Q: The target is an archaeal cytidylate kinase, with this sequence: MMRVAVSGMTGCGATTVTKIVAGRLRLKRINYTFHDLARERGIPFSKLQFDKIEREFPKWDLLLDGKQVARVAKAKQCIVGSRLAVWLDGAVAKKLKKRVKIDAKFWLEVPLRVRAKRVAKREKKPFSQALRETALRDKNNAARYKKLYGIDVRKKPRGTITIDAERLDAKGVADAIVRKVKK

The starting minibinder has this sequence: SKTLEGLEIFLQGNFKKGQETVERVIDDPTPEQIAFLERKAEEAPSANVRNYAKFVLAMIDEQQEEKAAQQ

Predicted starting complex, target first:
Amino acid sequence: MMRVAVSGMTGCGATTVTKIVAGRLRLKRINYTFHDLARERGIPFSKLQFDKIEREFPKWDLLLDGKQVARVAKAKQCIVGSRLAVWLDGAVAKKLKKRVKIDAKFWLEVPLRVRAKRVAKREKKPFSQALRETALRDKNNAARYKKLYGIDVRKKPRGTITIDAERLDAKGVADAIVRKVKK
Amino acid sequence: SKTLEGLEIFLQGNFKKGQETVERVIDDPTPEQIAFLERKAEEAPSANVRNYAKFVLAMIDEQQEEKAAQQ
């Protein structure tokens, strides 16, 4: 069995990296989020509506995270890239009274300024705006997951392999992960 | 009924007042409550109301699926 988890702060590249790794290792990519549910159900929420639901209806997060844990446990050969991925078999599973094991956990270490530059390029906005938004997203995520699971998502859990991703693109980060998984 | 009034409050965006009602409906919906939500999802004049109704219906489906998987 090979269940891989990849996490990091806003703009670390976990989504793109997990797509590449999934292709190379033939892992099922499990990434069921509130946005995926809305898309599958044809719910054309605005960004403001997504933000309002996430802020004001946190029990929704618990249901989706339960679905995520169950799908990871069933898949046996999968990769998850998300803010919570490296905690799915720890604090998340404990809170939800579920069982799952993650075989390899990776943390993409990228300084805030570098993550903000990547966000600015991707979203085609000024760096100063991207910096403020990136930091705010990190702060809001930390507050949310402390409330839901009692964890600090800014600090990787024990047994998580750090990938220094400051100077690597998504392909280079994916190569590093693949080398460590194959070893 | 009071439950349908609570659903309407939530659908209008007042989650503070409507959230407990929506949570109870998601856990144990009646056919009348589902029909009310389906009508709002298709026919409400406000796009926001239609979207929140679709959201509650989706949560009902996910919760029912989760309960079935745990049996």

A: All structures here are computer models, and every effect on binding is predicted from them rather than measured.

Q: With the starting design as the parent, what does E23R/E62M/E65V do?

A: Predicted affinity is about the same, so the parent stays. In binder helix 2, R23 gives up a salt bridge to target K59 and rests against W60. In helix 4, M62 trades salt bridges to target R41 and K67 for nonpolar contact with L63, still touching L37, while V65 loses a marginal contact with target K67. New packing may offset the lost charge pairs.

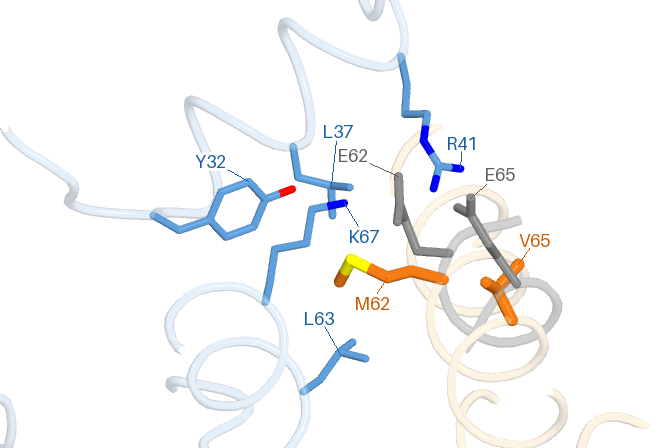
E62M/E65V is shown near target L37, R41, L63 and K67, with old side chains in gray, new ones in orange and target residues in blue. Dashes in these pictures mark polar contacts in a single prediction; the text goes by what most predictions agree on, which may be fewer bonds.

Q: What about K54R, in helix 4 of the binder?

A: It leaves predicted binding essentially unchanged and is not kept. Arginine lies against target I43 just as lysine does. Both carry a positive charge on a hydrocarbon stem, and the stem is probably what this contact uses.

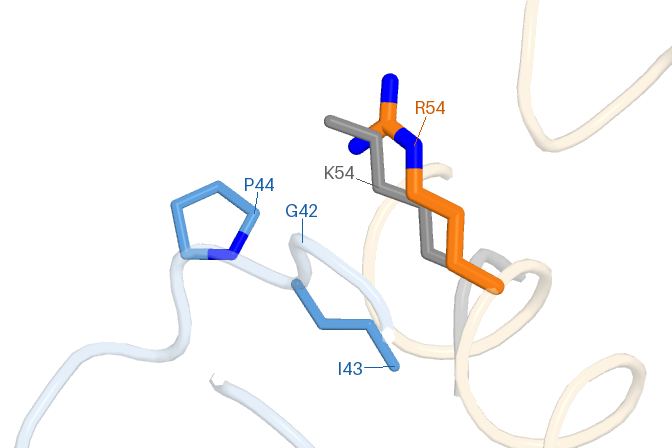
K54R is shown beside target G42, I43 and P44.

Q: How does A58D, a turn further along, fare?

A: This replacement is predicted to weaken binding greatly, and it is dropped. The parent's A58 sits against target R41, but the mutant has no reliably modelled binding arrangement. Although aspartate might seem a natural partner for arginine, the spot may be too tight for anything much larger than a methyl group.

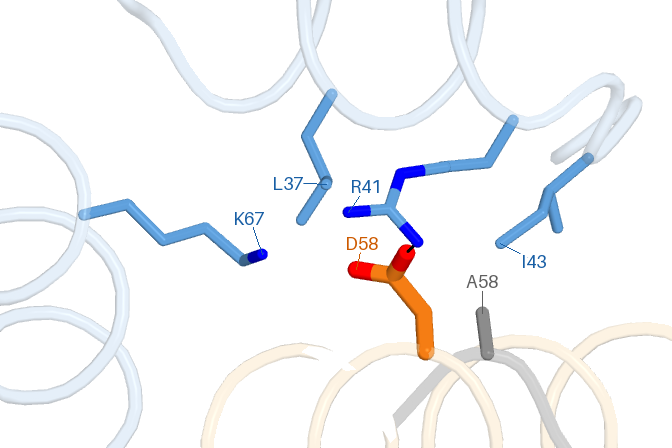
A58D is shown among target L37, R41, I43 and K67.

Q: What happens with F10L, in helix 1?

A: Predicted affinity holds steady, and the parent keeps F10. The phenylalanine touches target F57, whereas leucine finds no consistent partner; elsewhere, binder V22 meets target W60. The aromatic contact seems dispensable in this parent.

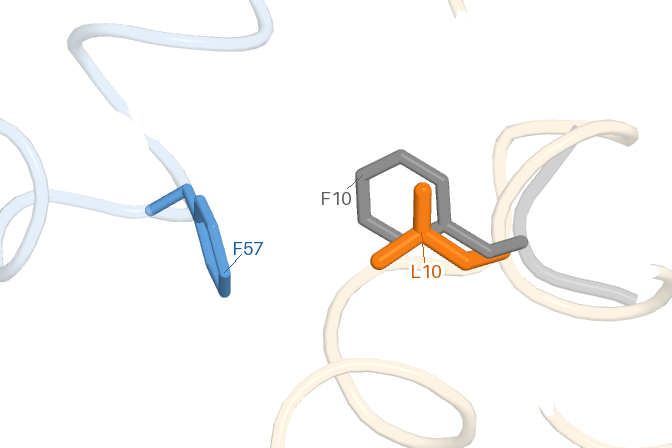
F10L is shown with target F57.

Q: And N51Q, in helix 4?

A: The mutant is an equivalent predicted binder, so N51 stays. Either amide nestles against target I43, P44 and F45 and hydrogen bonds to Q49 and the P44 backbone. The site apparently accepts an extra methylene when those bonds survive.

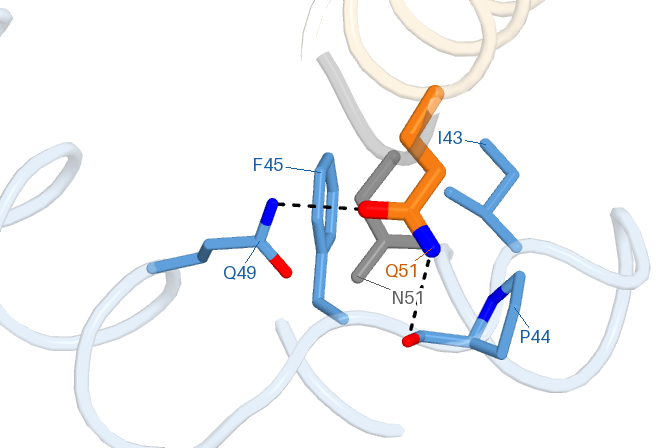
N51Q is shown with target I43, P44, F45 and Q49.

Q: What does D61Y do in the same helix?

A: Little change in affinity is expected, and it is not carried forward. Binder D61 forms a salt bridge with target R41, which tyrosine only grazes. The loss may be tolerable because binder E62 also pairs with that arginine.

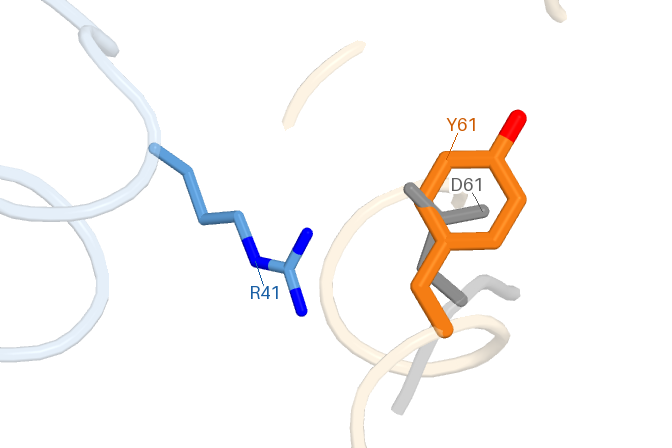
D61Y is shown next to target R41.

Q: How does E23Y/A58Q/E62D compare with the parent?

A: Predicted affinity falls sharply, and the parent stays. In the parent, E23 pairs with target K59, A58 touches target R41, and E62 pairs with target R41 and K67. The mutant cannot be placed on the target with confidence, so its contacts are unknown. Crowding at position 58 would agree with A58D, but the three replacements cannot be separated.

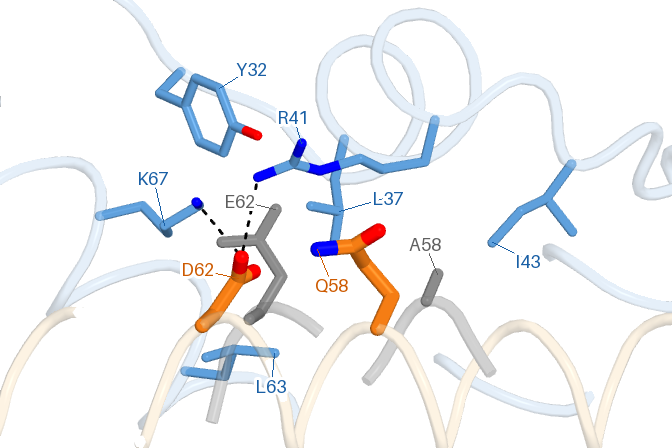
A58Q/E62D is shown near target L37, R41, I43, L63 and K67.

Q: What comes of F15W/N51S/K54H?

A: It is a poorer predicted binder and is set aside. In helix 2, W15 keeps the contacts with target K52, I53 and E56 and adds F57, while H54 still touches target I43. S51 retains only target F45, losing the hydrogen bonds to P44 and Q49, and binder Y52 loses target I53. Serine may be too short to do the amide's job, though its effect is not isolated.

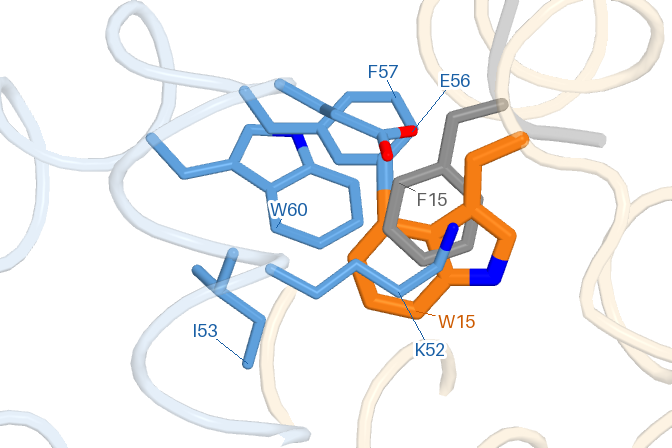
F15W is shown with target K52, I53, E56, F57 and W60.

Q: What about E23D/I26Y/N48D?

A: Predicted affinity barely moves, and none of these is kept. In helix 2, D23 preserves the salt bridge to target K59, and position 26 has no stable target contact with either side chain. In helix 4, D48 hydrogen bonds to target Q49 as asparagine does. Binder M59 gains contact with target F57, but the interface chemistry is largely conserved.

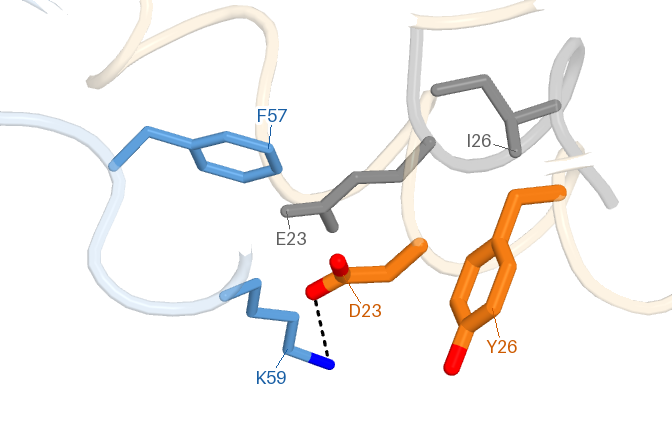
E23D/I26Y is shown with target F57 and K59.

Q: How does F15V/E65K/E66F fare?

A: It is predicted to strengthen binding and becomes the parent. The smaller V15 touches target I53, E56 and now F57, leaving K52, and binder V22 also reaches F57. Near the end of helix 4, F66 exchanges a salt bridge to target K98 for contact with L62 and L96, leucines whose nonpolar surfaces suit an aromatic ring.

Position 65, which only brushed target K67, now puts a positive charge near target R41, normally an unfavorable pairing, and binder E62 no longer packs against K67. Better hydrophobic contact plausibly outweighs these costs, but no single replacement can take the credit.

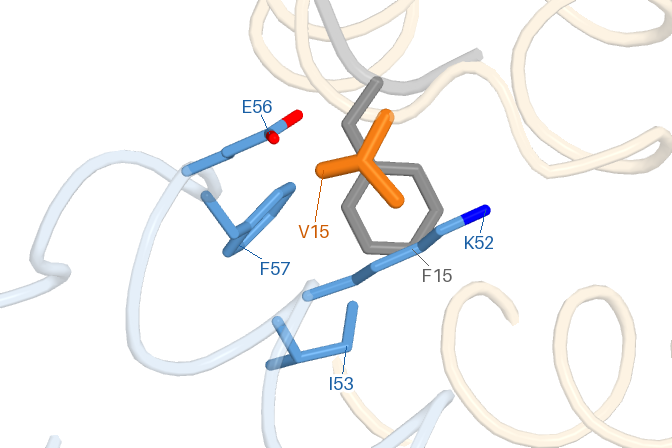
F15V is shown with target K52, I53, E56 and F57, with the old binder laid onto the new pose.

Q: What does F66W do to this parent?

A: Predicted binding is comparable, so F66 remains. Tryptophan keeps the contact with target L96 but not L62, and binder M59 loses target L37. The larger ring brings no apparent advantage.

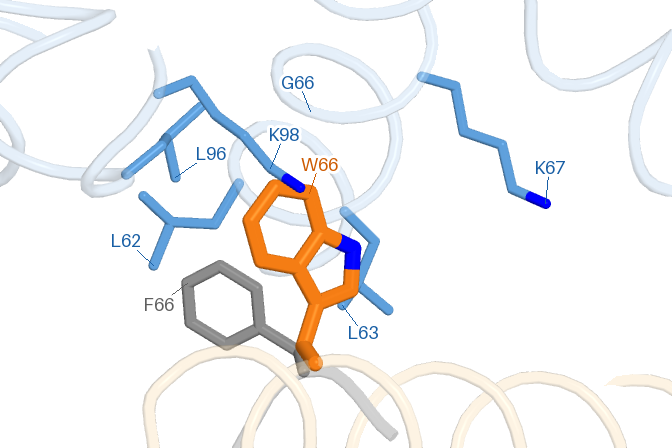
F66W is shown near target L62, L63, K67, L96 and K98.

Q: And V15A/E23L/A58L?

A: This mutant is expected to reduce affinity substantially and is discarded. A15 only skims target E56, giving up valine's contacts with I53 and F57. Position 23 shifts from target P58 to F57 and K59. L58 touches target L37 and I43 as well as R41, but binder D61 stops packing against R41, and binder N51 loses its hydrogen bond to target Q49. Leucine may wedge the helix out of place while alanine leaves a gap at 15; either could contribute.

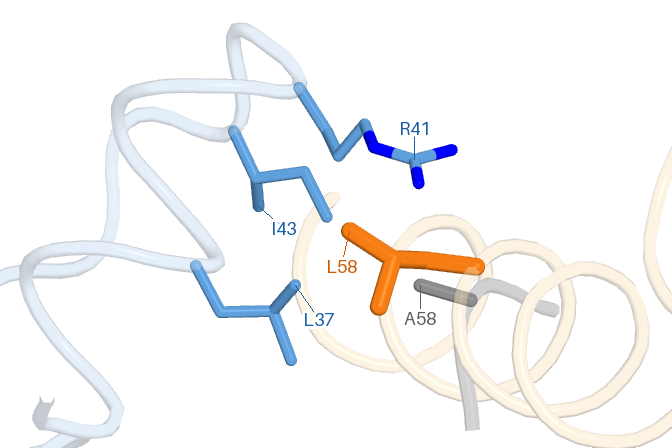
A58L is shown among target L37, R41 and I43.

Q: What is the effect of M59I, in helix 4?

A: There is no appreciable change in predicted affinity, and M59 stays. Methionine lies against target F34, L37 and W60, and isoleucine keeps the aromatic partners while losing L37. Either hydrophobic side chain seems adequate for this patch.

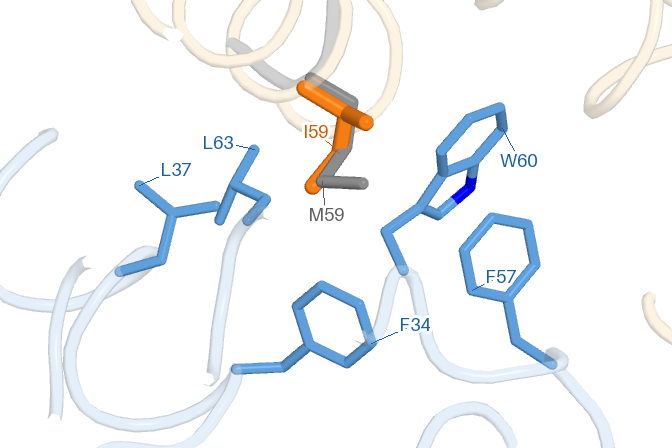
M59I is shown with target F34, L37, F57, W60 and L63.

Q: How about N51F/D61E/Q63I, all in helix 4?

A: Predicted affinity decreases steeply, so the parent is retained. E61 preserves the salt bridge to target R41, and I63 settles against target W60 and L63, where glutamine hardly reached L63. F51 spreads onto target F50 and I53 but cannot make the amide's hydrogen bonds. Nearby, binder N48 loses its hold on target Q49, and binder Y52 loses target F45. The ring may disrupt a polar network that extra packing cannot replace, although it is not tested alone.

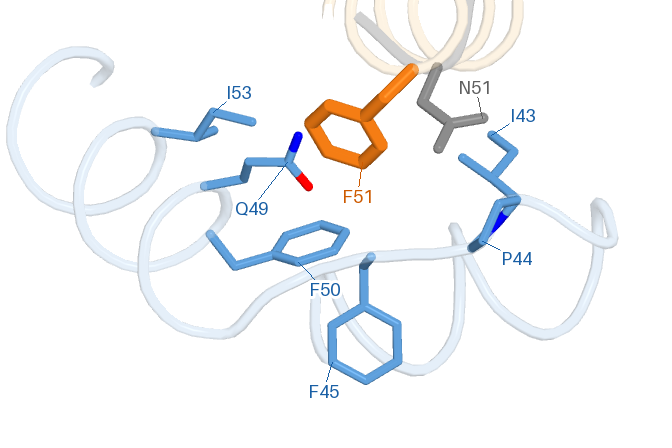
N51F is shown with target I43, P44, F45, Q49, F50 and I53.

Q: What happens with Q19K, in helix 2?

A: Predicted affinity rises markedly, and this mutant becomes the parent. Lysine rests on target P58 just as glutamine does, so the local contacts do not explain the gain. Farther away, binder F66 adds target L63, binder Q70 meets target L96, and binder M59 loses target L37. A positive charge might complement target E56, but no salt bridge appears in the model.

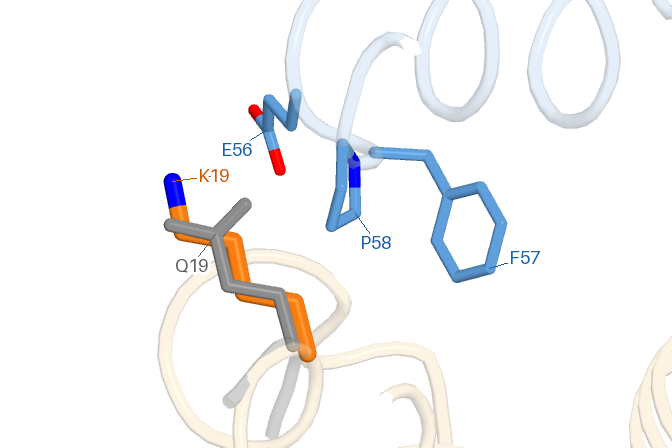
Q19K is shown beside target E56, F57 and P58.

Q: What does F10A/F55Y/E62S do?

A: It is a far poorer predicted binder and is not adopted. In the parent, F10 touches target I53 and F57; F55, in helix 4, sits among target F34, F45, I53 and F57; and E62 pairs with target R41 and K67. No dependable model of the mutant complex emerges. Lost packing at 10, a hydroxyl in nonpolar surroundings at 55 and lost charge at 62 are all possible causes.

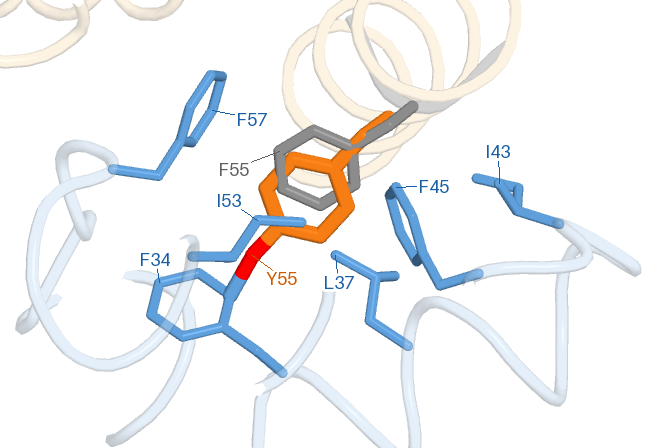
F55Y is shown among target F34, L37, I43, F45, I53 and F57.

Q: Which design is best overall?

A: The one carrying F15V/Q19K/E65K/E66F, a far better predicted binder than the start, with a confidently modelled interface. Its sequence is: SKTLEGLEIFLQGNVKKGKETVERVIDDPTPEQIAFLERKAEEAPSANVRNYAKFVLAMIDEQQKFKAAQQ

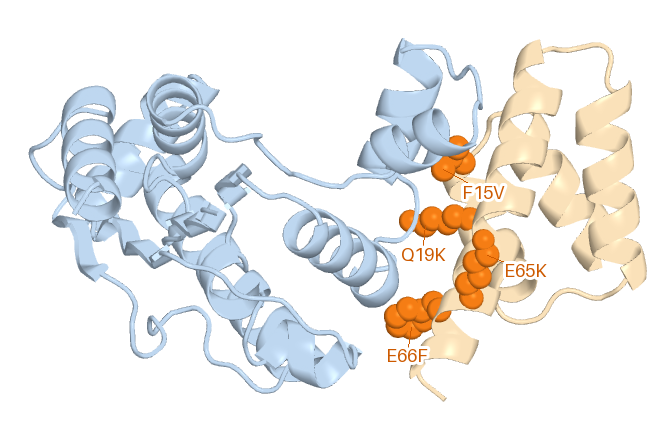
The whole final complex is shown with the target in pale blue, the binder in pale orange and the side chains that differ from the start as orange spheres.

Q: What does this target want from a binder?

A: The predictions favor nonpolar coverage of target F34, F45, I53, F57 and W60, supplied chiefly by binder F10, V15, Y52, F55 and M59. Leucine at 10 and isoleucine at 59 are each tolerated. They also favor an aromatic residue at binder position 66 against target L96 and its neighboring leucines, though that gain comes jointly with V15 and K65. Lysine at 19 is the only replacement that improves predicted affinity on its own.

At the polar edge, the models favor an amide at binder position 51 that hydrogen bonds to target Q49 and the P44 backbone. Acidic residues at binder 61 and 62 complement target R41, with 62 also reaching K67, although mutants lacking one or the other can match their parent in predicted affinity.

Binder position 58 is best left as alanine, since every mutant with something larger there has much lower predicted affinity. The predictions also discourage serine or phenylalanine at 51, alanine at 15 and the F10A/F55Y/E62S combination, with the caution that this evidence comes from mutants carrying several replacements.